Sequence changes in a minibinder against 30S ribosomal protein S11

The target is 30S ribosomal protein S11 from Amniota, possibly a single domain of it.

Target sequence: MEGDKHKEALYLFKAGHWNQCHKLIIRHLASDAIINENYNYLKGFLEDLSPPERSTLIQDWDTAGLVYLDYIRVIEMLDRIQQLDCSAYELERLHTKVTSLCNRIEQIQCHNAKDRLAQSDMAKRVANLLRVVLSLQHSPEPASDSTPDVQRVPLRLLAPHIGRLPMPEDYALEELRSLTQSYLRELTVVTQ

Starting binder sequence: DEKEEILEEARALFKAFKRIFQRRAKRSENNGDDGRLAELIIFAFKQLFKELGKDADEVVESL

The predicted pose of the binder on its target:
């Protein structure tokens, strides 16, 4: 079933039907790729469509294919940064991209329950990516002696996105509750 | 300064909770647990705002 849609997408691409290729990928392939975390072939198609000579001919590229492509790219960027010593420049670049995604995920059109599940998974993952990036940016510098201090995430930069992102509301409330509890506990320790 | 940072963090958390509860209420998907959770959260943040020297009712209403 997906194999037939994959072949059809390839035929449309080779025929120069960029918009139809994109529409088929978004409608039939993207959500499964997101849910199953099987990014390589989805990334391949979307990167092939991304050059301006093709993407400018694609209806809704900026709110569909590009959102998925940027999502995959930020996951890969964080993986690289965690495997290598991160630079402040690379972290700031990643922060900007993740923040942009937080504002764009709700624009994905969902036509069925699978699409809604994929969007929800993306929302959860991007909120977590933002938390990790903020934690890395606001950690004590390694030039000082090691400290037992707990990393503090600036919640004013995180909480608004958790409130807006299209994740299950019970999940979002639990995340906010957990963050509030940790924040209040840390305040108690500092004020002692 | 440190007090102002704590206030901004608390405001951001409260606004995020409020947005989710308002969205659920607008869709008529409330339940009794939502009401109790909302009251507890409002009470906890009002106590925090009072300890920061702010008019807790005014701050909550402004959000």
């Amino acid at each position: 079933m997906e194999g037939d849609k994959h072949k059809e997408a390839l035929y449309l691409f080779k025929a120069g039907h960029w918009n139809q290729c994109h529409k088929l990928i978004i409608r039939h392939l993207a959500s499964d790729a997101i849910i199953n975390e099987n990014y390589n072939y989805l990334k391949g198609f979307l990167e092939d469509l991304s050059p301006p000579e093709r993407s400018t001919l694609i209806q809704d590229w900026d709110t569909a294919g590009l959102v998925y492509l940027d999502y995959i790219r930020v996951i890969e960027m964080l993986d690289r940064i965690q495997q290598l010593d991160c630079s402040a420049y690379e972290l700031e670049r990643l922060h900007t991209k993740v923040t942009s995604l937080c504002n764009r995920i709700e624009q994905i059109q969902c036509h069925n329950a699978k699409d809604r599940l994929a969007q929800s998974d993306m929302a959860k993952r991007v909120a977590n990516l933002l938390r990790v990036v903020l934690s890395l940016q606001h950690s004590p510098e390694p030039a000082s002696d090691s400290t037992p201090d707990v990393q503090r995430v600036p919640l004013r930069l995180l909480a608004p996105h958790i409130g807006r992102l299209p994740m299950p509301e019970d999940y979002a409330l639990e995340e906010l509750r957990s963050l509030t509890q940790s924040y209040l506990r840390e305040l108690t320790v500092v004020t002692q | 300064d440190e007090k102002e940072e704590i206030l901004e963090e608390a405001r951001a958390l409260f606004k995020a909770f409020k947005r989710i509860f308002q969205r659920r209420a607008k869709r008529s998907e409330n339940n009794g647990d939502d009401g109790r959770l909302a009251e507890l959260i409002i009470f906890a943040f009002k106590q925090l705002f009072k300890e920061l020297g702010k008019d807790a009712d005014e701050v909550v209403e402004s959000l």

Nothing here was tested at the bench: all structures and all effects on binding are model predictions.

(1) The variant makes R11K and I20V in the binder's first helix. R11 has no stable target contact, while I20 rests against target G163, E169, A172 and L173. The predicted effect is positive, and both changes enter the working design. K11 stays out of contact, V20 keeps the same partners, and binder R23 gains a hydrogen bond to the backbone of target L165. The smaller valine may let the helix settle closer, although its share cannot be separated from that of R11K.

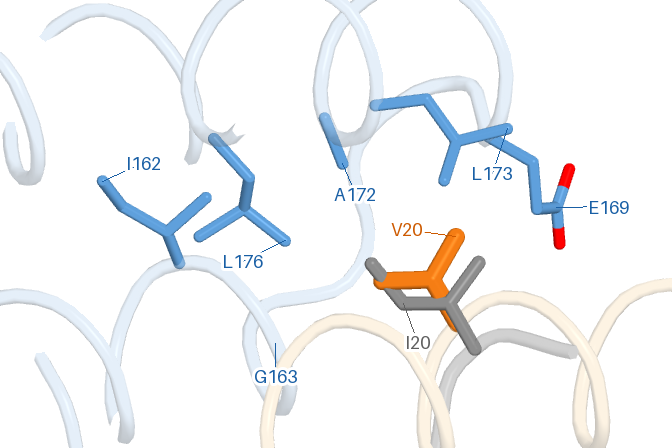
I20V near target G163, E169, A172 and L173, with the old side chain gray, the new one orange and target residues blue. Here and below, any dashes link polar atoms that lie close in one sampled model; the text follows the consensus of the predictions, so the two can differ.

(2) L13F and V20Y place aromatic rings on the first helix, where L13 touches target L155 and T180, and V20 lies against target G163, E169, A172 and L173. The pair has a strongly negative predicted effect and is dropped. The model cannot place this binder reliably, so its contacts are unknown. Either ring could be too bulky for a closely fitted surface.

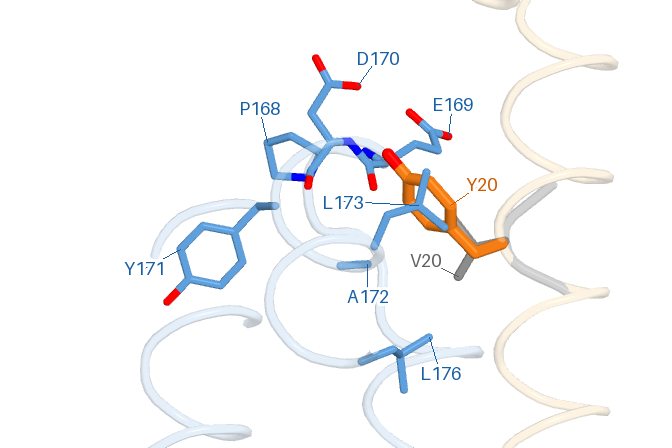
V20Y, overlaid on the earlier design's pose, near target E169, A172 and L173.

(3) I6V and F17L shrink hydrophobic side chains on the first helix. I6 contacts target L187, and F17 spans target L173 and L176. The prediction is negative, leaving the working design unchanged. V6 retains L187 and forms a backbone hydrogen bond with target Y183, but L17 reaches only L176. Reduced coverage of L173 is a plausible cost.

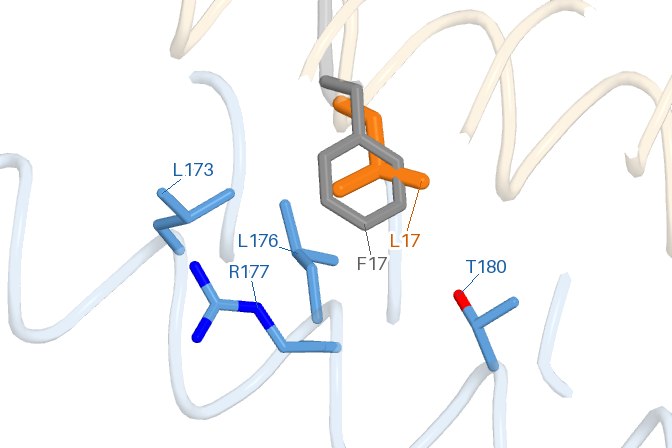
F17L beside target L173 and L176.

(4) V20I restores isoleucine against target G163, E169, A172 and L173, while L48P replaces a second-helix leucine that grazes target L184 and L187. The predicted effect is large and negative, and neither change is kept. I20 has the same partners as valine, and P48 contacts L187. Binder E9 gains a salt bridge to target R152 but loses its hydrogen bond to the target R156 backbone, and binder R23 loses its bond to target L165. Proline cannot donate a backbone hydrogen bond and may distort the helix, though V20I could also contribute.

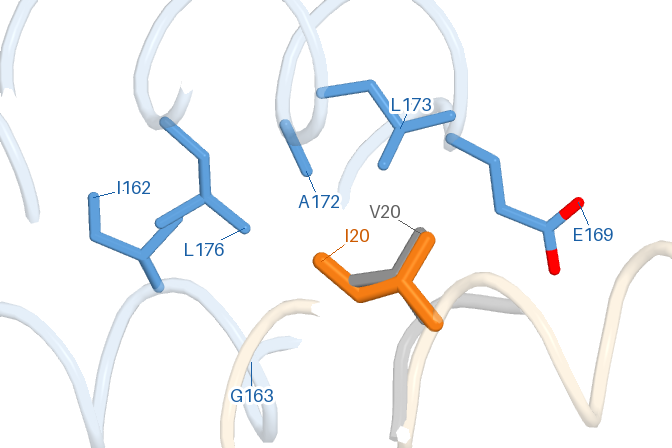
V20I among target G163, E169, A172 and L173.

(5) R19H and R23Q replace first-helix arginines. R19 lies against target G163 and R164, close to the latter's like charge. R23 hydrogen-bonds to the backbone of target G163 and L165 and forms a salt bridge with target E169. The predicted effect is sharply negative, so the working design stands. H19 retains only R164, and Q23 merely brushes E169. Losing the R23 bonds and the G163 contact probably outweighs any relief of charge repulsion.

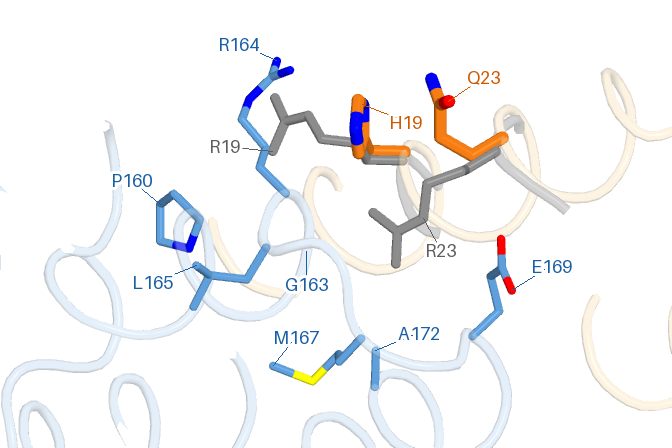
R19H and R23Q near target G163, R164, L165 and E169.

(6) The variant carries E8W and R23W, both in the first helix. E8 touches target R156, and R23 bonds to target G163, L165 and E169. The model predicts a large negative effect, and the variant is set aside. No dependable bound arrangement emerges. Tryptophan cannot reproduce arginine's salt bridge, and added bulk at either position may obstruct docking.

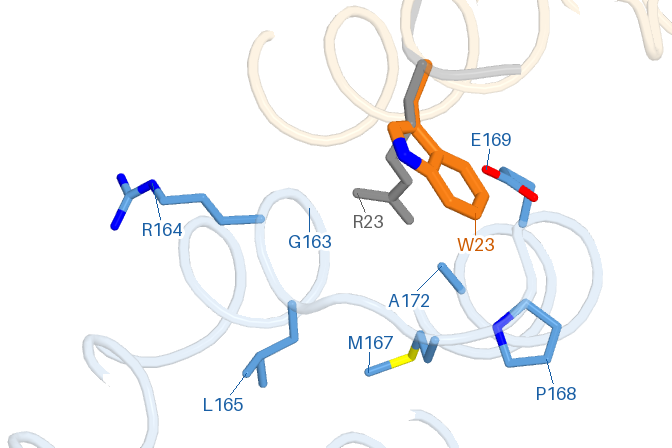
R23W, overlaid on the earlier design's pose, near target G163, L165 and E169.

(7) F17L is paired with L48W. F17 covers target L173 and L176, while L48 makes only marginal contact with target L184 and L187. Together they have a negative predicted effect and are not retained. W48 lies against target Y183 and L184, L17 again loses L173, and binder L13 trades target L155 for L176. The recurrence with variant 3 suggests that position 17 benefits from phenylalanine's reach, although neither variant tests F17L alone.

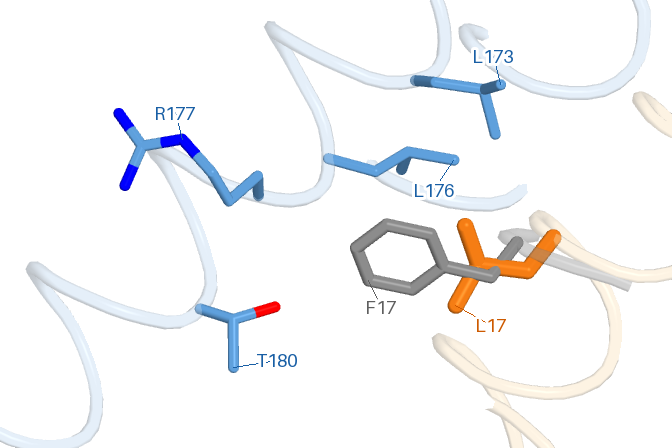
F17L with target L173, L176, R177 and T180.

(8) E9D and R27K shorten first-helix side chains without altering their charges. E9 contacts target L155, R156 and Y183 and hydrogen-bonds to the backbone of L155 and R156. R27 forms a salt bridge with target E169. The predicted effect is positive, and this variant becomes the working design. D9 keeps the glutamate's interactions and adds contact with target P154, a salt bridge to R156 and a hydrogen bond to Y183. K27 preserves the salt bridge and also rests against E169. Binder E2 gains a salt bridge to target R152, while binder R23 loses its bond to target L165. The shorter acid appears well matched to this cluster of hydrogen-bond donors, but either change may account for the gain.

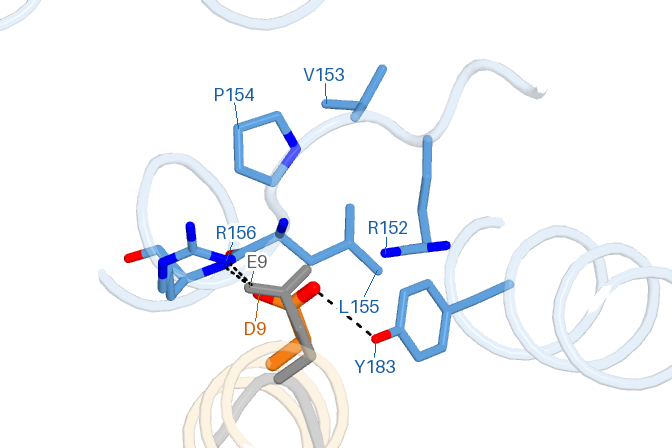
E9D near target P154, L155, R156 and Y183.

(9) L13F and F21L alter the hydrophobic face of the first helix, where L13 currently touches target L155 and A159, and F21 touches target L173. The predicted effect is negative, and both are discarded. L21 keeps L173, whereas F13 shifts to target L176 and T180. Binder R23 and L37 gain contact with target E169 and R177, respectively, but the salt bridge from binder E2 to target R152 disappears. The larger ring may displace the binder from the region around L155.

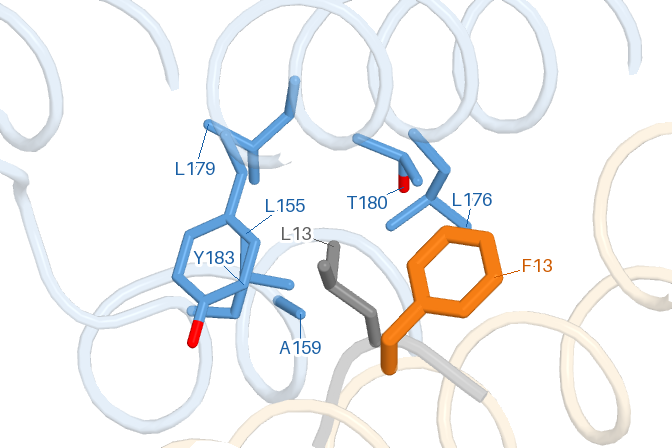
L13F among target L155, A159, L176 and T180.

(10) L13F, at the contact with target L155 and A159, is combined with K50R, at a second-helix position with no persistent target contact. A strongly negative effect is predicted, and the working design remains. R50 stays off the target. F13 keeps both partners and adds target L179 and Y183, but binder D9 loses its contact and backbone hydrogen bond with L155. The ring seems to gain its packing at the expense of the neighboring polar anchor.

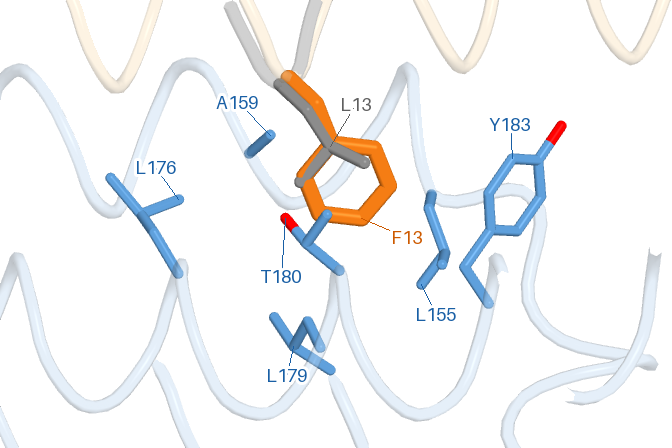
L13F near target L155, A159, L179 and Y183.

(11) D1S changes the binder's N-terminal residue, which has no stable target contact, and F21L changes the residue resting on target L173. Here the prediction is positive, and both changes join the working design. S1 remains out of contact, L21 retains L173, and binder L13 gains contact with target T180. These small differences do not clearly explain the gain. Leucine appears sufficient at position 21, which points toward L13F as the liability in variant 9.

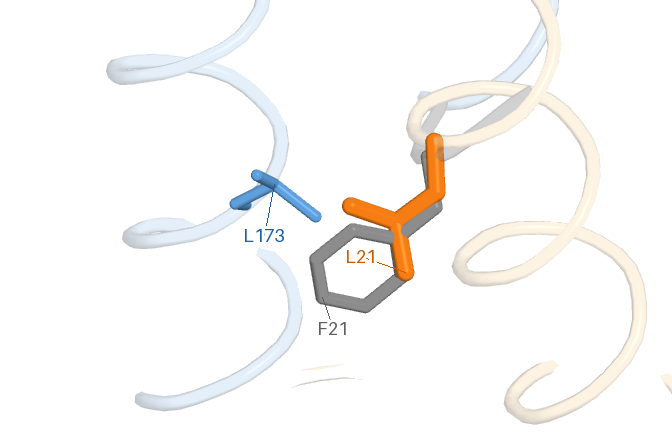
F21L beside target L173.

(12) The variant combines I6V and L13F. I6 touches target L187, and L13 now sits against target L155 and T180. The predicted effect is heavily negative, and the changes are not adopted. V6 keeps L187, while F13 exchanges L155 for target L176. Binder R23, L37 and F45 pick up target E169, R177 and T180, respectively. These additions may reflect a shifted, less favorable fit.

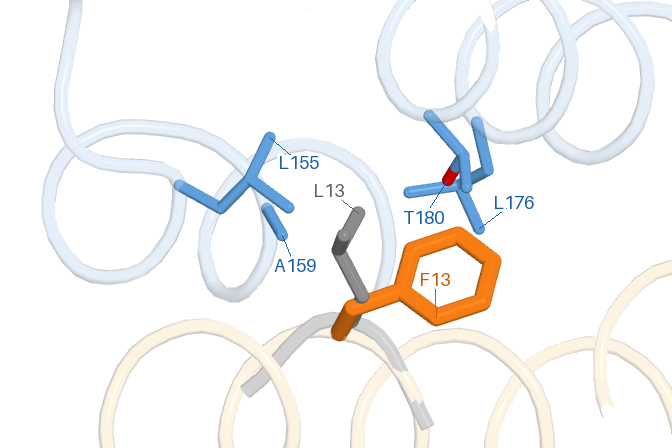
L13F with target L155, L176 and T180.

(13) L13F, replacing the leucine against target L155 and T180, accompanies I41V, at a second-helix position without lasting target contact. The result is a large negative predicted effect, so the working design is retained. V41 stays clear of the target, and F13 again leaves L155 for target L176. Binder L37, F45 and L48 gain target R177, T180 and L187, respectively. Every L13F variant fares worse despite differing companion changes, which suggests that the ring fits poorly here.

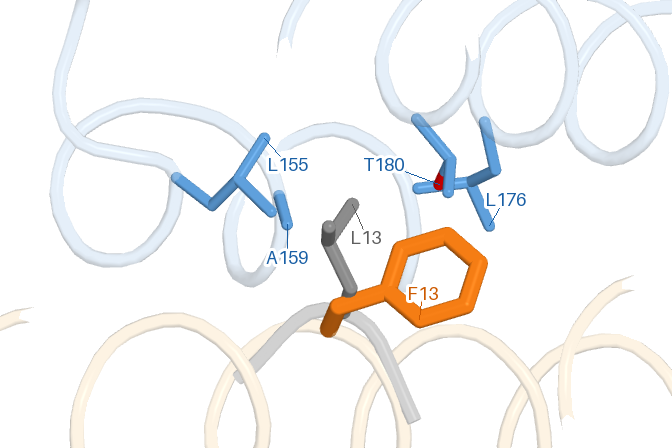
L13F near target L155, A159, L176 and T180.

(14) I6V trims the side chain touching target L187, and D33E lengthens a second-helix acid with no regular target contact. The predicted effect is essentially neutral, and the working design is left as it is. V6 keeps L187, and E33 remains out of contact. Valine seems tolerated at position 6, further implicating F17L in variant 3 and L13F in variant 12.

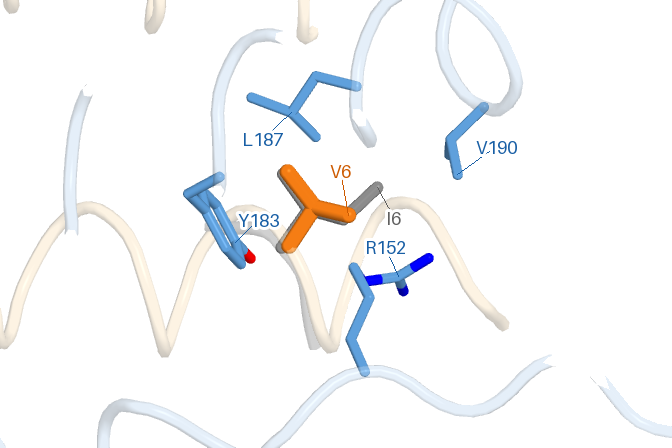
I6V near target Y183, L187 and V190.

(15) R23Q and R24I remove positive charges from the first helix. R23 hydrogen-bonds to the target G163 backbone and forms a salt bridge with target E169, while R24 touches E169 and pairs with target D170. The predicted effect is negative, and neither change is carried forward. Q23 rests on E169 and I24 on E169 and target L173, but the salt bridges and hydrogen bond are gone. Binder E29 is no longer close to the like charge of E169. That relief and the added packing apparently fail to compensate at this acidic patch.

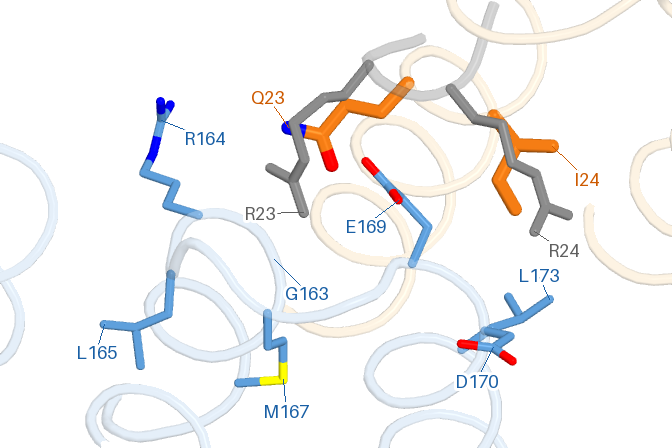
R23Q and R24I near target G163, E169, D170 and L173.

The best design overall is variant 11, which carries D1S, E9D, R11K, I20V, F21L and R27K. It is predicted to be far better than the starting design, with a confidently modelled interface.

Final binder sequence: SEKEEILEDAKALFKAFKRVLQRRAKKSENNGDDGRLAELIIFAFKQLFKELGKDADEVVESL

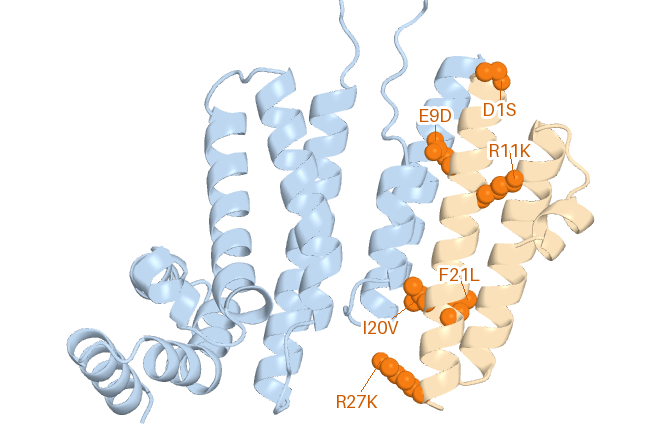
The final complex, with the target pale blue, the binder pale orange and side chains that differ from the start as orange spheres.

The predictions favor a binder whose first helix presents a closely fitted hydrophobic face with charged anchors at either end. At one end, an acid at binder position 9, aspartate in the best design, engages target L155, R156 and Y183, supported by binder E2 at target R152. At the other, binder R23, R24 and K27 complement target E169 and D170, while binder R19 and R23 hydrogen-bond to the target G163 backbone.

Between these anchors, the favored binder residues are leucine at 13 against target L155 and T180, phenylalanine at 17 across target L173 and L176, and compact valine at 20 beside target G163 and A172. Leucine suffices at 21, and isoleucine or valine at 6, while the small A12 and A16 lie against target R156 and A159, respectively. Because changes came in pairs, these preferences are inferences. The predictions argue most consistently against phenylalanine at 13, leucine at 17 and loss of arginine at 23, with more limited evidence against an aromatic ring at 20 or proline within the second helix.